Student: What is the target, and where does the binder sit?

Tutor: It is a nuclear transport factor 2 family protein from Fodinicola feengrottensis. The site is a helix with neighboring loops and strands, met by helices 1 and 3 of a 66-residue minibinder. Every structure and binding effect discussed here is computed, not measured.

Student: The target sequence is: MRGFEAFWSRPDATLVAPILTDDVVGHWAGTAEPVRGKVDYVGCIAALLEALPDVRLTVAESASSGDFSFVRWIMQATGRRGPFEISGIDRIHTVEGLVDENHVIVDTRPHSTTAPASPSPGRNNVELATPTHRWGAKLS

The starting binder is: MNFIEIFIILMRMLRGGRSYDDVLRLLRRLAKKAMESAKNRDEYRRVESRTRILSRFLEFIEYLLD

Modelled complex:
């Protein structure tokens, strides 16, 4: 995924549209409904870059299976409490070299220990009361 | 104002220190105006879908910023 790594080393939203099909579908973390179409997909990337202007993703591992590419990335950015790091996986499908579908899974465990930022303390405490290996517990 | 411009404005407000609740209220006002201006059912559905996407994306960005 040289294109993925190159783009995310110096992200620029104006470079996104040419690598997408017109009918691209994005399944992004935090969305209940997929983002459909090139315009909205680019808009989401532009919004991310606006909110996190120093964001970068580096490739930790990648693999391919047919027209699918799986990229585990590490995101580095700056939030209100300073620099942070979070990892995730993109499952990318291409048609003739253009991205027509991307499914994003984010590992929210290190950052989601701040899930108490949502004001619902009782329910979150139940999750903490399960003493088995947390890495086996499912995020949402 | 198009979808990308709305995204950018909302993100600037959030990064600039406006509260999540204030930004969400603005999103809801803009969505209401856009739905009231929709010329047909397809346009109305596009506004609805984009609003849901924007709302979830805003929630996710707030999570990352926090």
């Amino acid at each position: 995924m040289r294109g993925f790594e190159a783009f995310w080393s110096r992200p620029d939203a104006t470079l996104v549209a040419p690598i997408l099909t017109d009918d691209v579908v994005g399944h992004w973390a935090g969305t209940a409904e997929p983002v459909r179409g090139k315009v909205d997909y680019v808009g989401c990337i532009a919004a991310l870059l606006e909110a996190l202007p120093d964001v970068r993703l580096t490739v930790a591992e990648s693999a391919s299976s047919g027209d699918f590419s799986f990229v585990r990335w590490i995101m580095q950015a700056t939030g209100r409490r300073g620099p942070f790091e979070i990892s995730g996986i993109d499952r990318i499908h291409t048609v003739e070299g253009l991205v027509d579908e991307n499914h994003v899974i984010v590992d929210t465990r290190p950052h989601s220990t701040t899930a108490p930022a949502s004001p619902s303390p009782g329910r979150n405490n139940v999750e903490l009361a399960t003493p088995t290996h947390r890495w086996g517990a499912k995020l949402s | 104002m198009n979808f990308i411009e709305i995204f950018i404005i909302l993100m600037r407000m959030l990064r600039g220190g406006r509260s999540y609740d204030d930004v969400l209220r603005l999103l809801r006002r803009l969505a209401k105006k856009a739905m009231e201006s929709a010329k047909n059912r397809d346009e109305y559905r596009r506004v609805e879908s984009r609003t849901r996407i924007l709302s979830r994306f805003l929630e996710f960005i707030e999570y990352l910023l926090d």

Each variant edits the best binder so far, the parent. What does D to N at position 66 do?

Tutor: Predicted affinity is about the same, so the parent stays. The binder's terminal aspartate only grazes target R80 and R81. Asparagine hydrogen-bonds to R80 and, through its own backbone, to R81, without evident benefit.

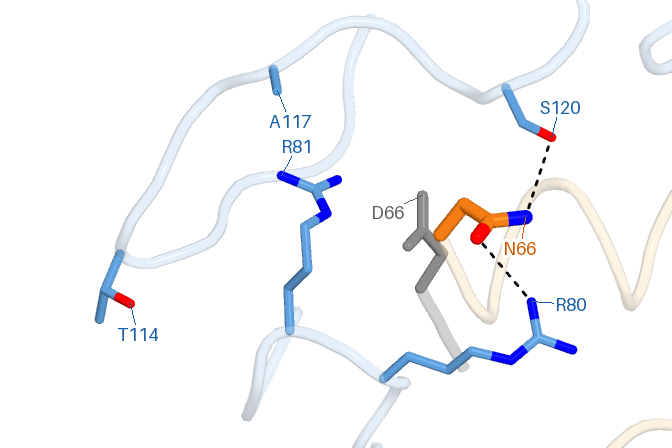
D to N at position 66 near target R80 and R81, with the old side chain gray, the new orange and target residues blue. Throughout, dashed lines are the polar contacts of just the one model drawn; a bond that most other predictions lack is treated as absent in the text.

Student: And I to F at position 61?

Tutor: That is expected to hurt, and is dropped. Either helix 3 residue touches target L48 and A51, but binder F57 loses target A47 and L48. The larger side chain may crowd its neighbor.

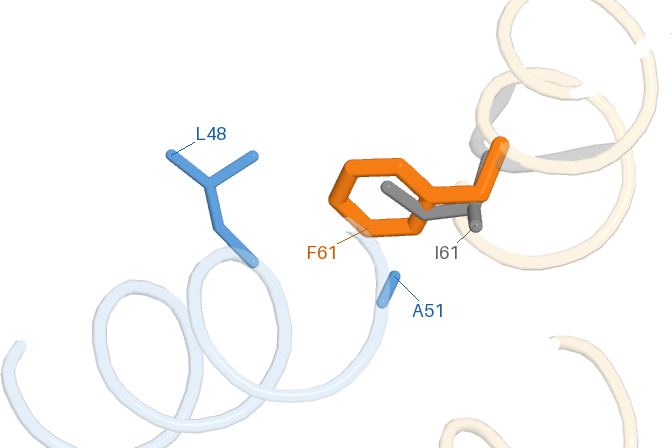
I to F at position 61, beside target L48 and A51.

Student: What about S to K at position 49 with L to E at position 65?

Tutor: This variant is predicted to bind far more weakly. In helix 3, K49 trades a hydrogen bond to target E33 for a salt bridge, but nears the target's positive R36. Binder E65 still touches target R80, while binder E62 loses its salt bridge there. Neither edit can be blamed alone.

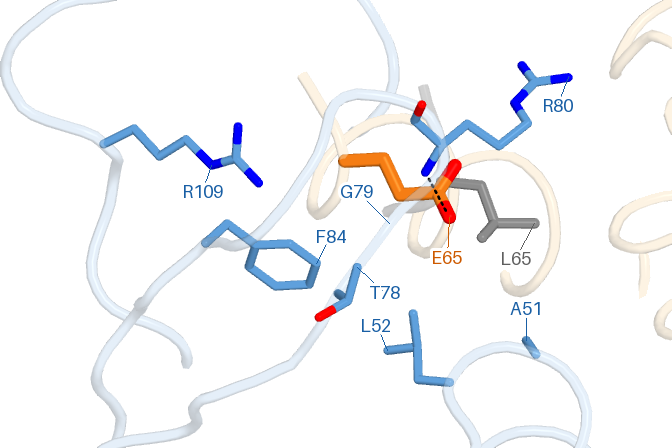
L to E at position 65, near target G79 and R80.

Student: How about F to G at positions 3 and 60?

Tutor: Predicted affinity is lower. Binder F3 touches target D40, and binder F60 touches target A29 and V106. Neither glycine holds a contact, and the binder shifts, perhaps for lack of the rings' support.

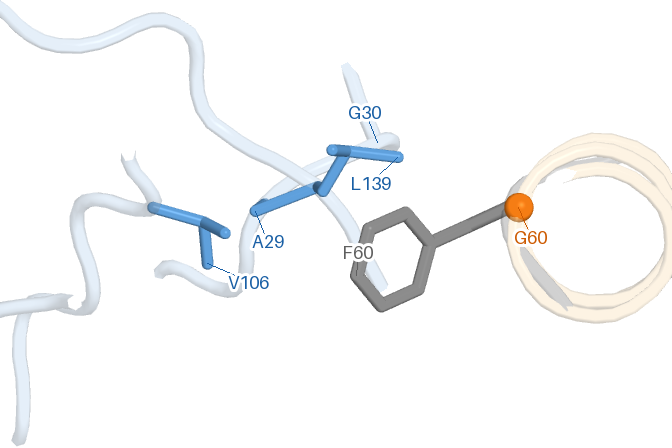
F to G at position 60, near target A29 and V106.

Student: And F to I at position 3 with S to K at position 49?

Tutor: Predicted affinity is higher, making this the parent. In helix 1, position 3 lets go of target D40, which binder I4 picks up. K49 rests against target E33 without serine's hydrogen bond. These contacts don't clearly explain the gain.

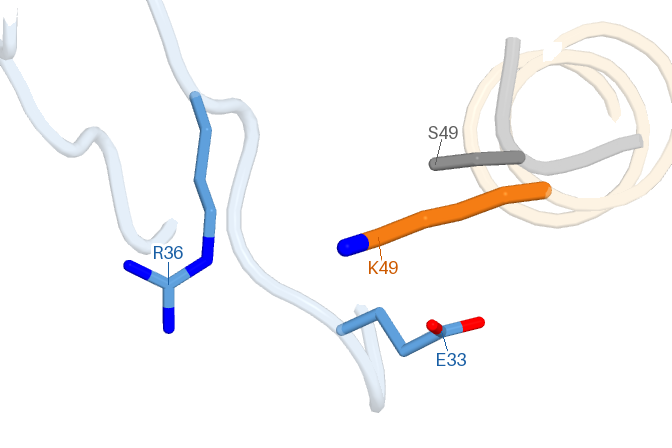
S to K at position 49, near target E33 and R36.

Student: What does F to Y at position 7 do?

Tutor: It is computed to be unfavorable. Tyrosine keeps target A47, adds G43 and C44, and hydrogen-bonds to D40. However, binder I4 loses target D40 and G43, and binder I8 loses A47, so the cost may fall elsewhere along helix 1.

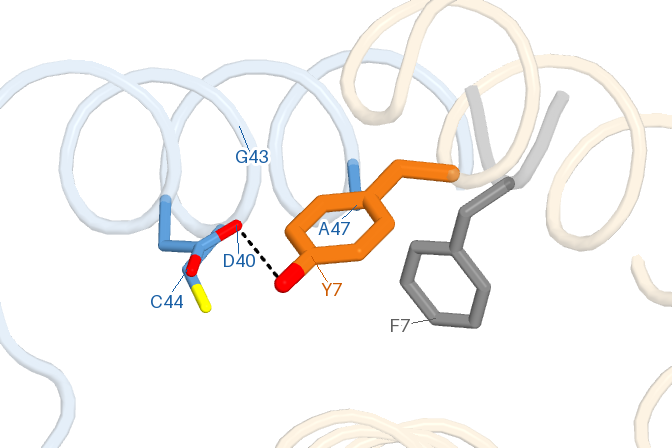
F to Y at position 7, beside target D40, G43, C44 and A47.

Student: What about F to W at position 57?

Tutor: This is expected to help, and is carried forward. The helix 3 ring still meets target W28 and C44, and now hydrogen-bonds to the C44 backbone. Tryptophan's ring NH, which phenylalanine lacks, plausibly supplies the gain.

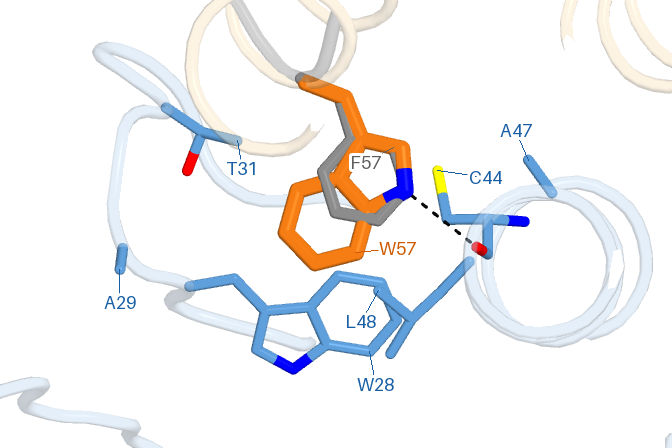
F to W at position 57, beside target W28 and C44.

Student: And L to R at position 27 with I to L at position 53?

Tutor: Predicted affinity is much lower. Binder L53 keeps target V35 and adds D40 and C44, and the pose moves. Position 27, in helix 2, has no stable target contact either way, though arginine might disturb the binder's fold.

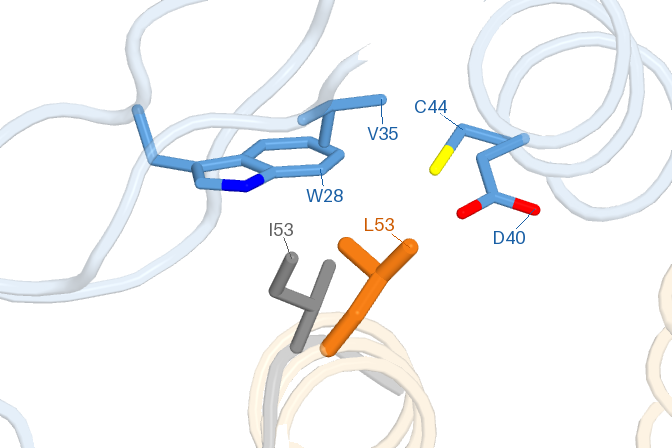
I to L at position 53, near target V35, D40 and C44, with the old binder overlaid on the new pose.

Student: What about M to G at position 11, K to E at position 33, R to Q at position 56 and D to N at position 66?

Tutor: The variant is predicted to bind more tightly and becomes the parent. G11 largely gives up methionine's contacts with target A47, E50 and A51, and the binder resettles. Q56 keeps target T31, swaps G30 for T132 and hydrogen-bonds to the A32 backbone. N66 adds a hydrogen bond to target R80, while binder position 33 stays off the interface. No single edit earns the credit.

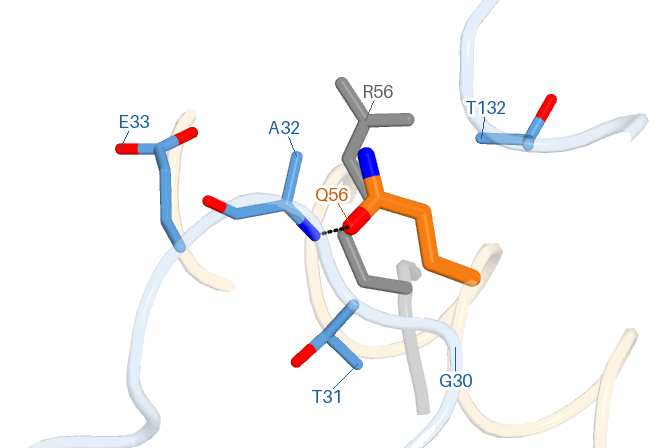
R to Q at position 56, near target T31, A32 and T132.

Student: And G to V at position 11?

Tutor: It is computed to be strongly unfavorable. Valine regains target A47, E50 and A51, but binder I3, I4 and F7 lose target V39, V42 and D40, respectively. Glycine probably permits a seating of helix 1 that bulkier residues prevent.

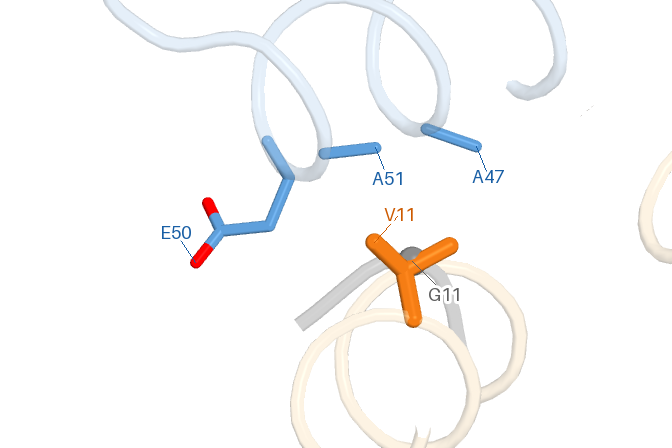
G to V at position 11, facing target A47, E50 and A51.

Student: How about R to A at position 50 with I to L at position 53?

Tutor: The pair is expected to hurt greatly. Alanine forfeits the salt bridge to target D40, while leucine moves from target E33 to T31, V35, D40 and C44. Both variants containing L53 fare badly, though neither isolates it.

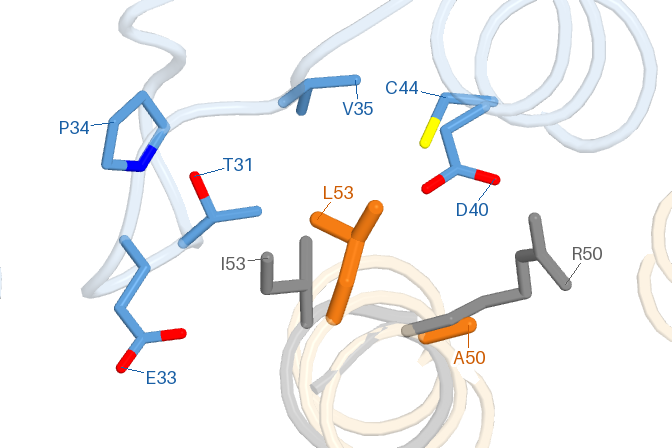
R to A at position 50 and I to L at position 53, near target V35 and D40.

Student: And R to H at position 12, R to L at position 15, I to M at position 61 and Y to F at position 63?

Tutor: That variant is predicted to bind much more weakly. H12 replaces a salt bridge to target E50 with a hydrogen bond. L15 loses hydrogen bonds to the target backbone at A51 and T78, as F63 does at T108. M61 retains target A47 and L48. The lost polar contacts may contribute, but the pose also changes.

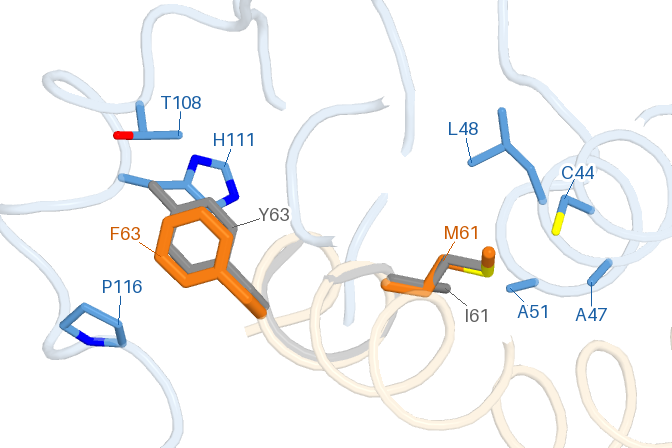
Y to F at position 63 and I to M at position 61, near target L48 and T108, with the old binder overlaid on the new pose.

Student: What does F to I at position 60 do?

Tutor: Predicted affinity is lower. Isoleucine leaves target A29 and V106 for W135, suggesting that this nonpolar patch needs the ring's reach.

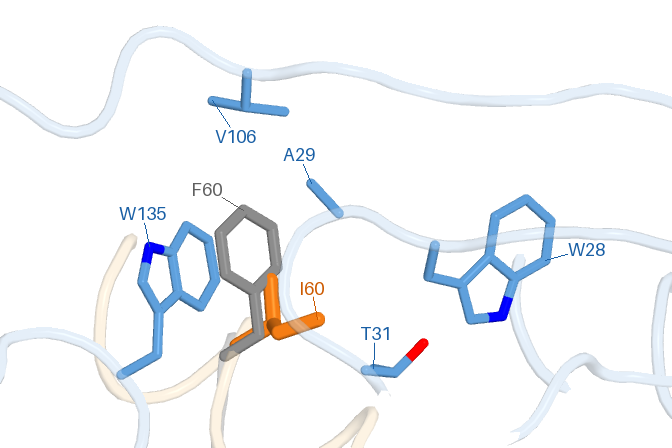
F to I at position 60, near target A29, V106 and W135.

Student: What about R to N at position 15, E to Q at position 59, I to V at position 61 and Y to T at position 63?

Tutor: Predicted binding hardly changes, so the parent stays. N15 keeps the hydrogen bond to target A51 but not T78, and V61 keeps target L48 but not A47. Q59 and T63 hold no stable contact. New contacts from binder I4, L14 and R18 may compensate as the binder moves.

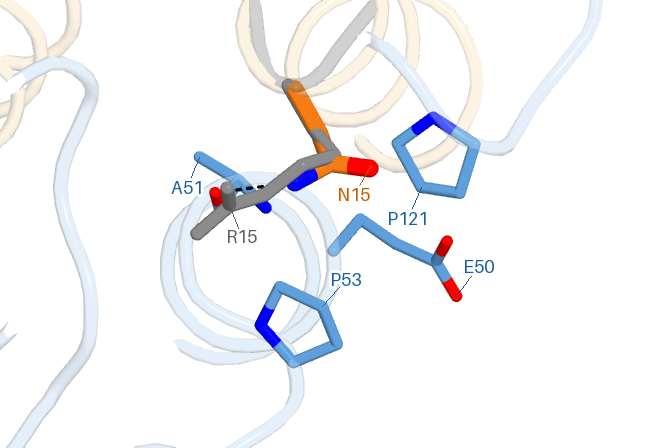
R to N at position 15, near target A51 and P53, with the old binder overlaid on the new pose.

Student: And R to K at position 50?

Tutor: It is expected to hurt. Both residues form a salt bridge with target D40, so the contacts don't explain it. Arginine's broader charged group may fit better.

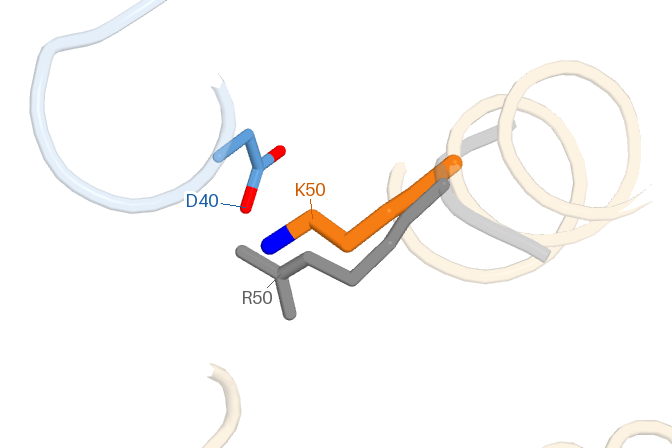
R to K at position 50, beside target D40.

Student: How about E to D at position 59?

Tutor: It is computed to be roughly neutral, and is not kept. Glutamate brushes target R123, whereas aspartate touches target W135 and hydrogen-bonds to its backbone.

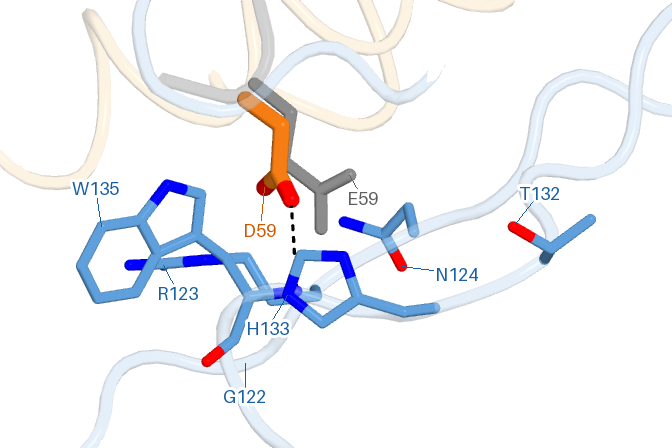
E to D at position 59, near target R123 and W135.

Student: Which design is best overall?

Tutor: The one carrying I3, G11, E33, K49, Q56, W57 and N66, predicted to bind far more tightly than the start: MNIIEIFIILGRMLRGGRSYDDVLRLLRRLAKEAMESAKNRDEYRRVEKRTRILSQWLEFIEYLLN

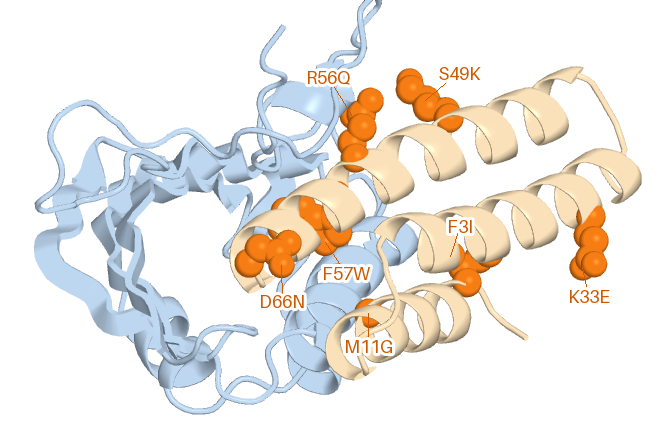
The final complex, target pale blue and binder pale orange, with changed side chains as orange spheres.

Student: What does this target want from a binder?

Tutor: The predictions favor a nonpolar face on binder helix 3: W57 against target W28, C44 and L48, F60 against target A29 and V106, and aliphatic residues at 61, 64 and 65. On helix 1 they favor F7 and a tiny G11. Salt bridges border this core, notably binder R50 with target D40, and also binder R12, R52 and E62 with target E50, E33 and R80, respectively. The predictions argue against binder Y7, V11, K50, I60 and F61, and less certainly L53. Extra contacts alone do not promise higher predicted affinity.